A binder for this six-bladed beta-propeller from Bacteroides fragilis faced a mixed chemical problem: an exposed strand edge offering backbone hydrogen bonds, flanked by greasy patches with charged residues around them. The starting design, an 86-residue minibinder, laid an extended segment along that edge and two helices over the neighbouring surface.

Target sequence: MPYFLCDQYQNDKFYYIMLVFGLKHSKNLFYRKEDGKSFFFEKTTEDIHFEPLAFNEDFLTCIVFNEDFPNYEKVLPPEEYKKLEERLEDDNPCLIKFYFK

Starting binder: NLNELFSTKLEVIFLKKNKPKLGSDEVMKEFLKDPKKRAAFDKYVENLKESFAKEYGKKYSPEEEWKAAKRFAIKMVAKEELEKLQ

In silico complex, binder last:
Amino acid sequence: MPYFLCDQYQNDKFYYIMLVFGLKHSKNLFYRKEDGKSFFFEKTTEDIHFEPLAFNEDFLTCIVFNEDFPNYEKVLPPEEYKKLEERLEDDNPCLIKFYFK
Amino acid sequence: NLNELFSTKLEVIFLKKNKPKLGSDEVMKEFLKDPKKRAAFDKYVENLKESFAKEYGKKYSPEEEWKAAKRFAIKMVAKEELEKLQ
């Protein structure tokens, strides 16, 4: 198997596995416990890549590095995206909470 | 397909302004003093090397290995900072 299990998390609704392949390739597996549906992807159609640090019942917290900030312009409200733009020179990553449906 | 799992609500969180650069030598040196963190770091690097070698049949350069290892360490430091915010 070319991937290795990097992280796993769960809450009442989901089980999650992050599989890593090489330097920049990872895949996300979300398993929804209620209906058994699996979501397996490298990134969303909006070009969002997940690197989770924490799972709780309401949201997933991910680290996002500066190189990926531009991908968020189309998914964040303008006021929130402005905060990312103001931090481009900081070099530190930010954290983003993704709220579950 | 973001909306298959998540609502439209996304919330951005920043580290405190006075935090040093997470990938700096100062932060990395402190991170790796902890034996558990050092062991996790070393295990990640071994897993990465095995995964890459099996798929591509080639080795990372020393620079690529360090960059990947540093990225993992940055994640772990950020995770600790997140836990302090909660």

Every structure and outcome here was computed, with nothing measured experimentally. All substitutions were in the binder.

## Trial 1

Asn3 to Lys, Leu10 to Lys, Ile74 to Thr and Lys75 to Arg left computed binding about level, so the start remained the running best. Lys10 kept target Leu76 and Phe98 but lost Tyr72 and Ile96. Thr74 released target Pro93, while position 75 switched its salt bridge from target Asp7 to Glu51.

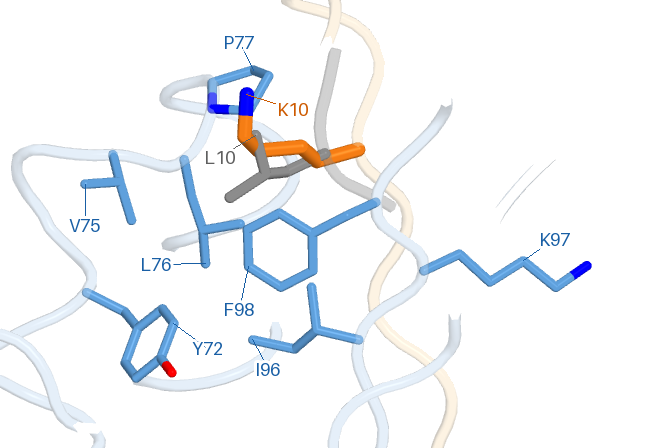
Leu10 to Lys near target Leu76 and Phe98, with the old side chain gray, the new one orange and target residues blue. These views use one predicted model apiece and draw its polar contacts as dashes; the discussion ignores those that don't recur across predictions.

## Trial 2

Glu11 to Val and Pro20 to Gln made little difference to predicted affinity and were not kept. Val11 replaced a hydrogen bond to target Tyr99 with packing. The backbone bonds to target Lys97 and Asn92 survived, which may explain the tolerance.

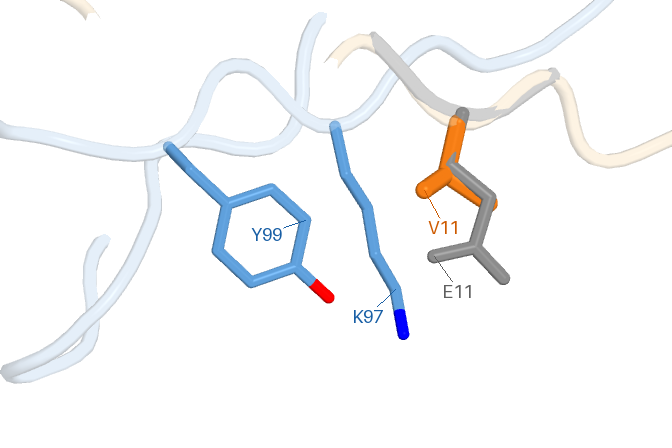
Glu11 to Val beside target Lys97 and Tyr99.

## Trial 3

With Leu10 to Lys and Glu55 to His, the modelled interface improved, and both were carried forward. Lys10, whose long stem can pack like a hydrocarbon, lay against target Val75, Leu76 and Phe98. His55 retained target Pro2 and Phe21, and binder Glu4 gained a salt bridge to target Arg32. Neither substitution was tested alone.

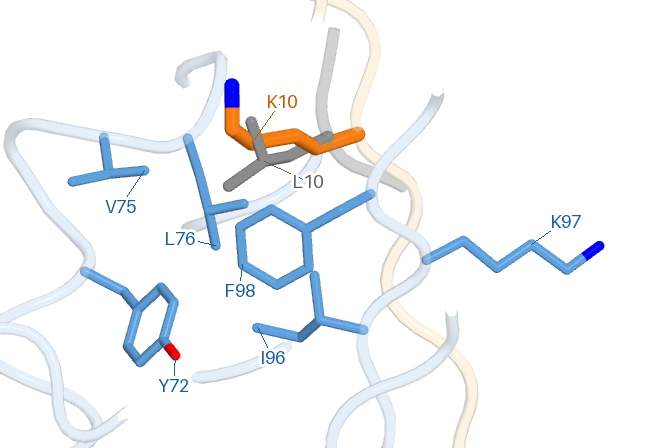
Leu10 to Lys among target Val75, Leu76 and Phe98.

## Trial 4

Tyr44 to Phe and Phe52 to Tyr left the modelled interface about as good as before. Phe44 added target Val20 to its contacts with Phe4 and Cys6, and Tyr52 reached target Phe21, but this extra packing did not displace the running best.

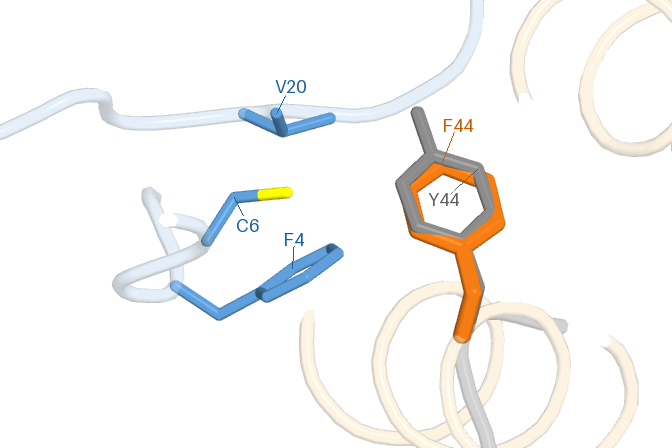
Tyr44 to Phe by target Phe4, Cys6 and Val20.

## Trial 5

Leu5 to Asp, Glu11 to Tyr and Phe14 to Gly were predicted to diminish binding. The Phe14 ring had rested against target Lys83, Leu84, Arg87 and Cys94, a site glycine could not fill. Tyr11 lost the salt bridge to target Lys97, and Asp5 put charge among aromatics while losing target Phe30. Any of these could have contributed.

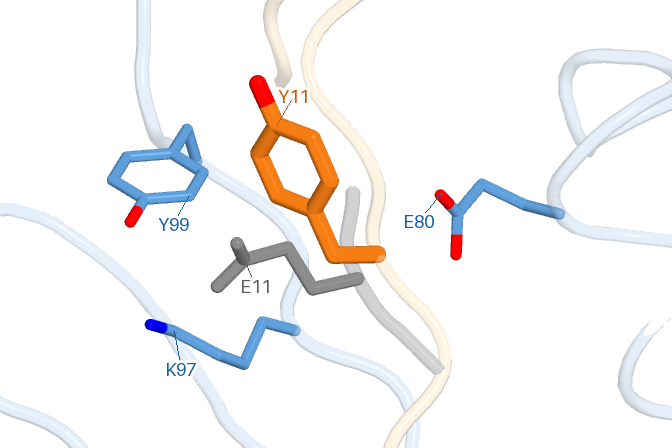
Glu11 to Tyr near target Glu80, Lys97 and Tyr99.

## Trial 6

After Ile13 to Glu, Tyr44 to Phe, Glu64 to Asp and Ala78 to Leu, computed binding went down. Glu13 stopped packing against target Leu95 and paired with Lys97, but binder Glu11 lost its own bridge to that lysine. Hydrophobic contact was apparently spent merely to relocate a charge pair, although Leu78 gained target Leu53 and Ile63.

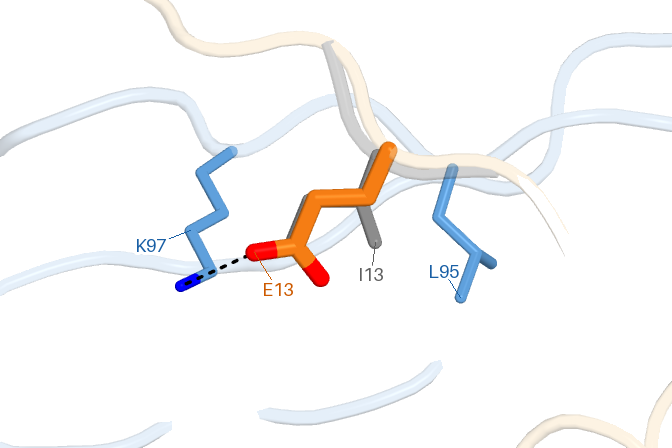
Ile13 to Glu beside target Leu95 and Lys97.

## Trial 7

Val12 to Ala, Ile13 to Leu and Tyr60 to Ile were expected to enhance affinity, and all entered the running best. The local contacts did not explain this: all three shed packing, though Ala12 and Leu13 kept backbone bonds to target Glu80 and Leu95. The benefit may have been indirect, as binder Leu15 gained a backbone bond to target Arg87, and binder Lys21 a salt bridge to target Asp91.

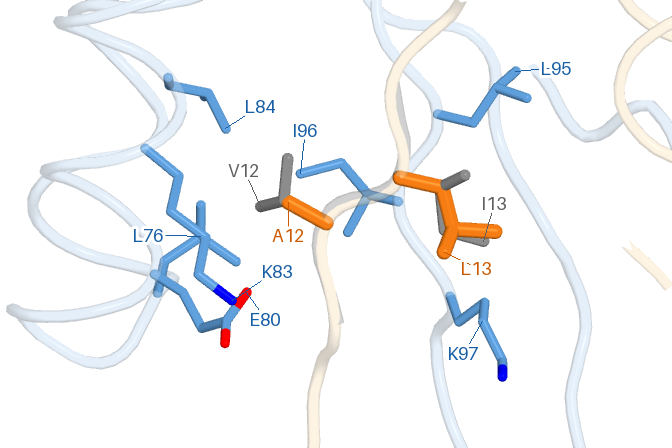
Val12 to Ala and Ile13 to Leu near target Glu80, Leu84, Leu95 and Lys97.

## Trial 8

Phe14 to Trp, Leu48 to His, Lys79 to Ile and Leu82 to Trp gave what was expected to be a weaker binder. Both tryptophans touched more of the target, but binder Tyr44 lost target Phe4 and Cys6, and binder Ser51 its bond to target Pro2. Added bulk may have unseated the helix bearing those two binder residues.

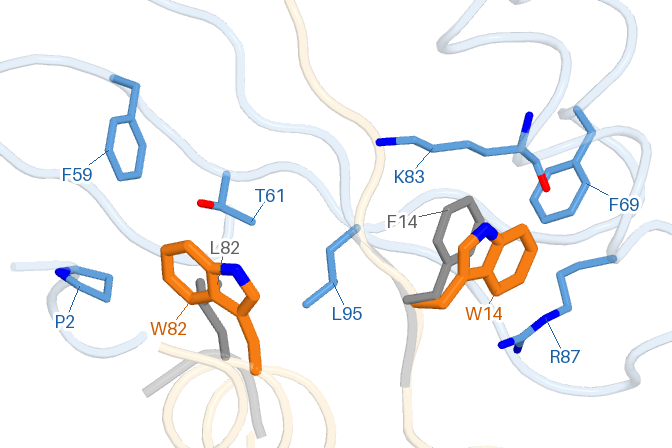
Phe14 to Trp and Leu82 to Trp with target Phe59, Phe69, Lys83 and Leu95.

## Trial 9

Lys37 to Asn, Asn47 to Asp and Phe52 to Tyr scarcely moved computed binding and were dropped. Position 37 made no lasting contact either way, while positions 47 and 52 stayed against target Phe4 and Leu23, respectively.

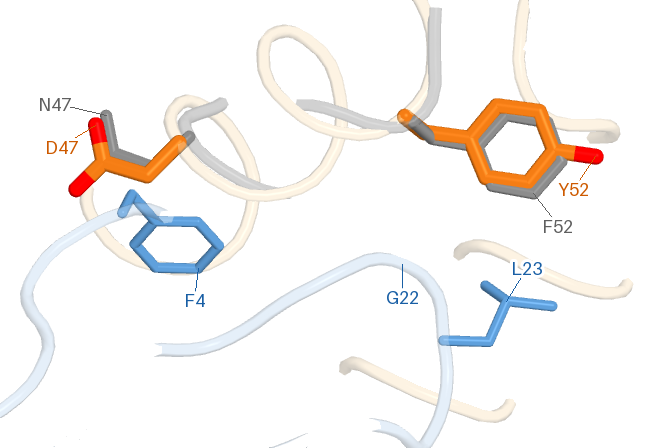
Phe52 to Tyr and Asn47 to Asp near target Phe4, Gly22 and Leu23.

## Trial 10

With Leu2 to Gln, Leu5 to Gln, Glu11 to Met and Lys21 to Arg, the modelled interface deteriorated. Gln2 left target Phe50 and Phe98, and Gln5 left target Phe30, Phe39 and a backbone bond to Lys101. Both amides found hydrogen bonds, probably poor compensation for buried leucines. Salt bridges to target Lys97 and Asp91 also disappeared.

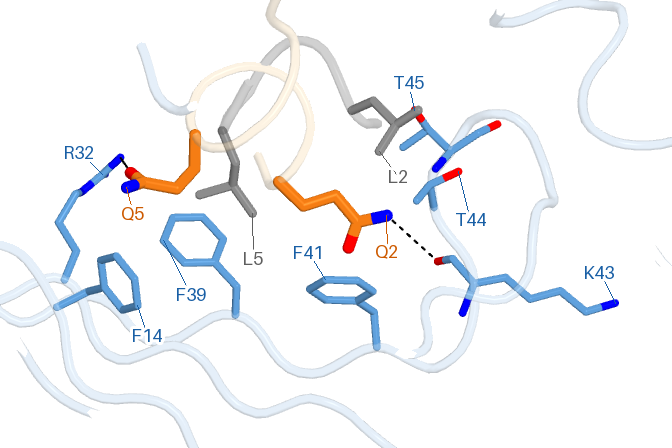
Leu2 to Gln and Leu5 to Gln near target Arg32, Phe41 and Thr44, with the old binder overlaid on the new pose.

## Trial 11

Asn3 to Ser and Tyr44 to Phe left predicted binding essentially unchanged, and the running best stood. Ser3 preserved the backbone bond to target Lys101, and Phe44 still covered target Phe4 and Cys6, suggesting that the tyrosine hydroxyl mattered little.

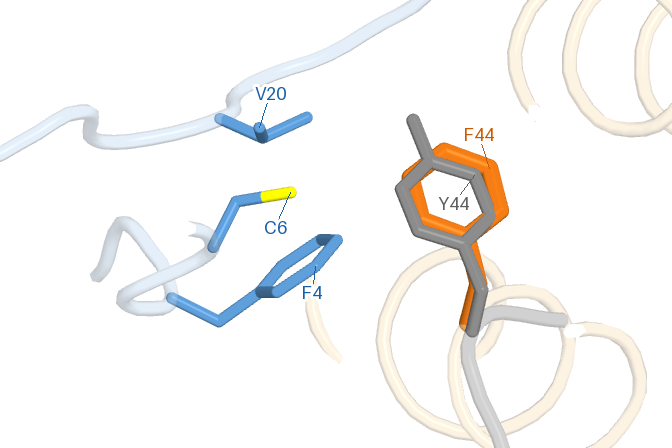
Tyr44 to Phe beside target Phe4, Cys6 and Val20.

## Trial 12

Ser7 to Pro, Asn47 to Asp, His55 to Ser and Glu64 to Asp were expected to reduce affinity. Position 7 lost its backbone bond to target Tyr99, and nearby bonds to target Lys101 went too, plausibly because proline lacks an amide hydrogen and constrains the chain. The small Ser55 also gave up target Met1 and Pro2.

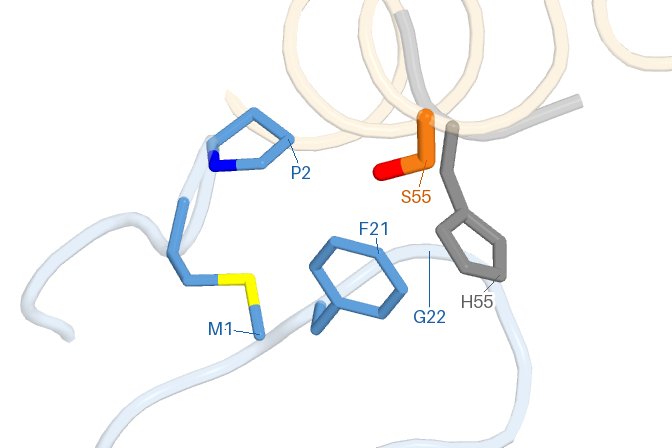
His55 to Ser near target Met1, Pro2 and Phe21.

## Trial 13

Asn47 to Asp, Phe52 to Tyr, Tyr56 to Phe and Ala78 to Met were predicted to boost binding, and all were kept. Where alanine had only grazed the surface, flexible Met78 reached target Ile63, Pro93, Cys94 and Leu95. Tyr52 and Phe56 gathered on target Phe21, with Phe56 also meeting target His25. The first two substitutions had appeared in the neutral trial 9, making the latter two likelier contributors.

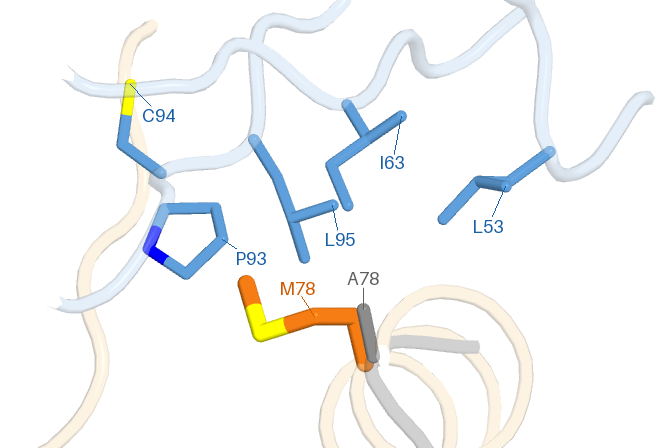
Ala78 to Met among target Ile63, Pro93, Cys94 and Leu95.

## Trial 14

Tyr52 to Met and Arg71 to Glu sent computed binding sharply down. Arg71 had paired with target Glu51 and leaned on Lys24 and Phe65, whereas Glu71 held no stable contact. Repulsion from target Glu51 was a likely cause, though Met52 also abandoned target Phe21 for Gly22 and Leu23.

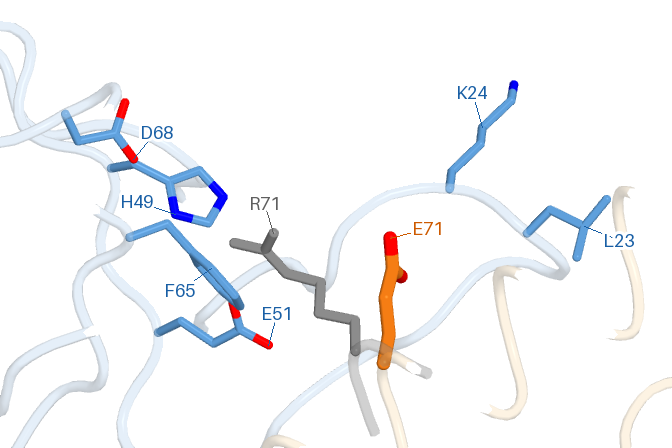
Arg71 to Glu near target Lys24, Glu51 and Phe65.

## Trial 15

The design with Leu2 to Glu, Lys21 to Met, Asp47 to Gly and Ile74 to Met was expected to be a weaker binder. Glu2 left target Phe50, Val75 and Phe98 and sat near the like charge of target Glu46. Met21 could not form a salt bridge with target Asp91, and Gly47 hardly reached target Phe4. Met74 kept the isoleucine's contacts.

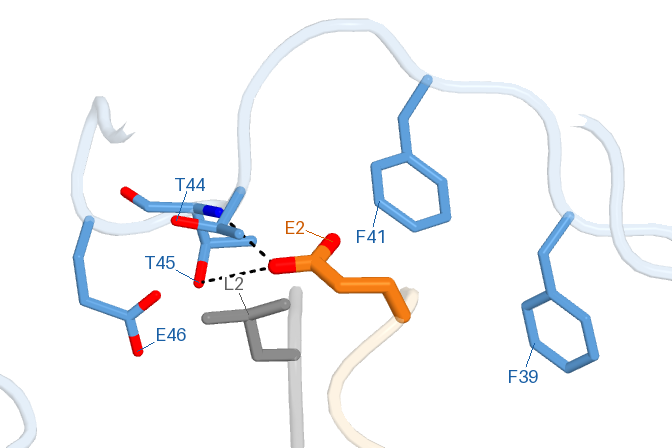
Leu2 to Glu near target Phe41, Thr45 and Glu46, with the old binder overlaid on the new pose.

## Trial 16

Following Asn1 to Leu, Phe6 to Tyr, Lys21 to Asn and Ser51 to Ile, the modelled interface deteriorated. Tyr6 bonded to the backbone of target Thr45 but lost Phe50, Leu60, Tyr99 and Phe100, as though that greasy pocket could not accommodate a hydroxyl. Asn21 lost the bridge to target Asp91, and Ile51 traded a hydrogen bond to target Val20 for packing.

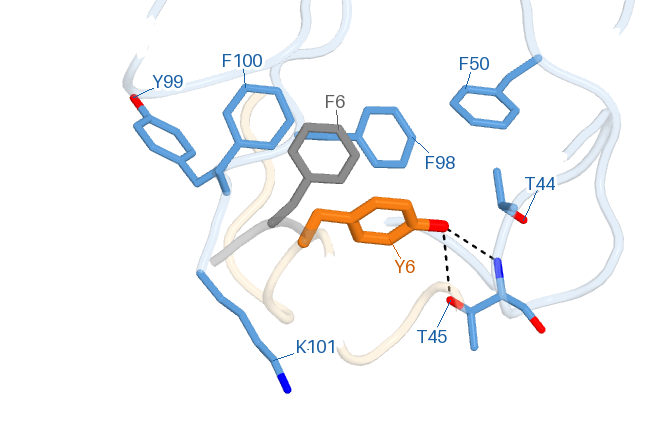
Phe6 to Tyr near target Thr45, Phe50, Phe98 and Phe100.

## The final design and the target's preferences

The best design came from trial 13 and was expected to be a far stronger binder than the start. It carried Lys10, Ala12, Leu13, Asp47, Tyr52, His55, Phe56, Ile60 and Met78.

Final binder: NLNELFSTKKEALFLKKNKPKLGSDEVMKEFLKDPKKRAAFDKYVEDLKESYAKHFGKKISPEEEWKAAKRFAIKMVMKEELEKLQ

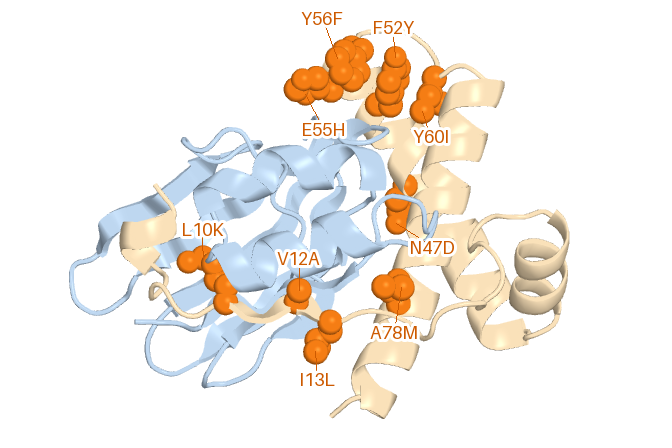
The final complex, with the target pale blue, the binder pale orange and side chains that differ from the start as orange spheres.

The predictions favored an extended binder backbone paired with target Leu95, Lys97, Tyr99 and Lys101, anchored by the binder's nonpolar Leu2, Leu5, Phe6 and Phe14. On the helices, they favored a ring at 44 over target Phe4, aromatics at 52 and 56 around target Phe21, and a long, flexible hydrophobe at 78. The preferred charges were complementary: binder Arg71 with target Glu51, binder Lys21 with target Asp91, and binder Glu11 with target Lys97, although position 11 had tolerated valine.

Since substitutions came in groups, individual roles remained inferences. With that caution, the predictions argued against polar groups at the hydrophobic anchors or position 13, glycine at 14, proline in the paired segment, tryptophans together at 14 and 82, and especially a negative charge at 71.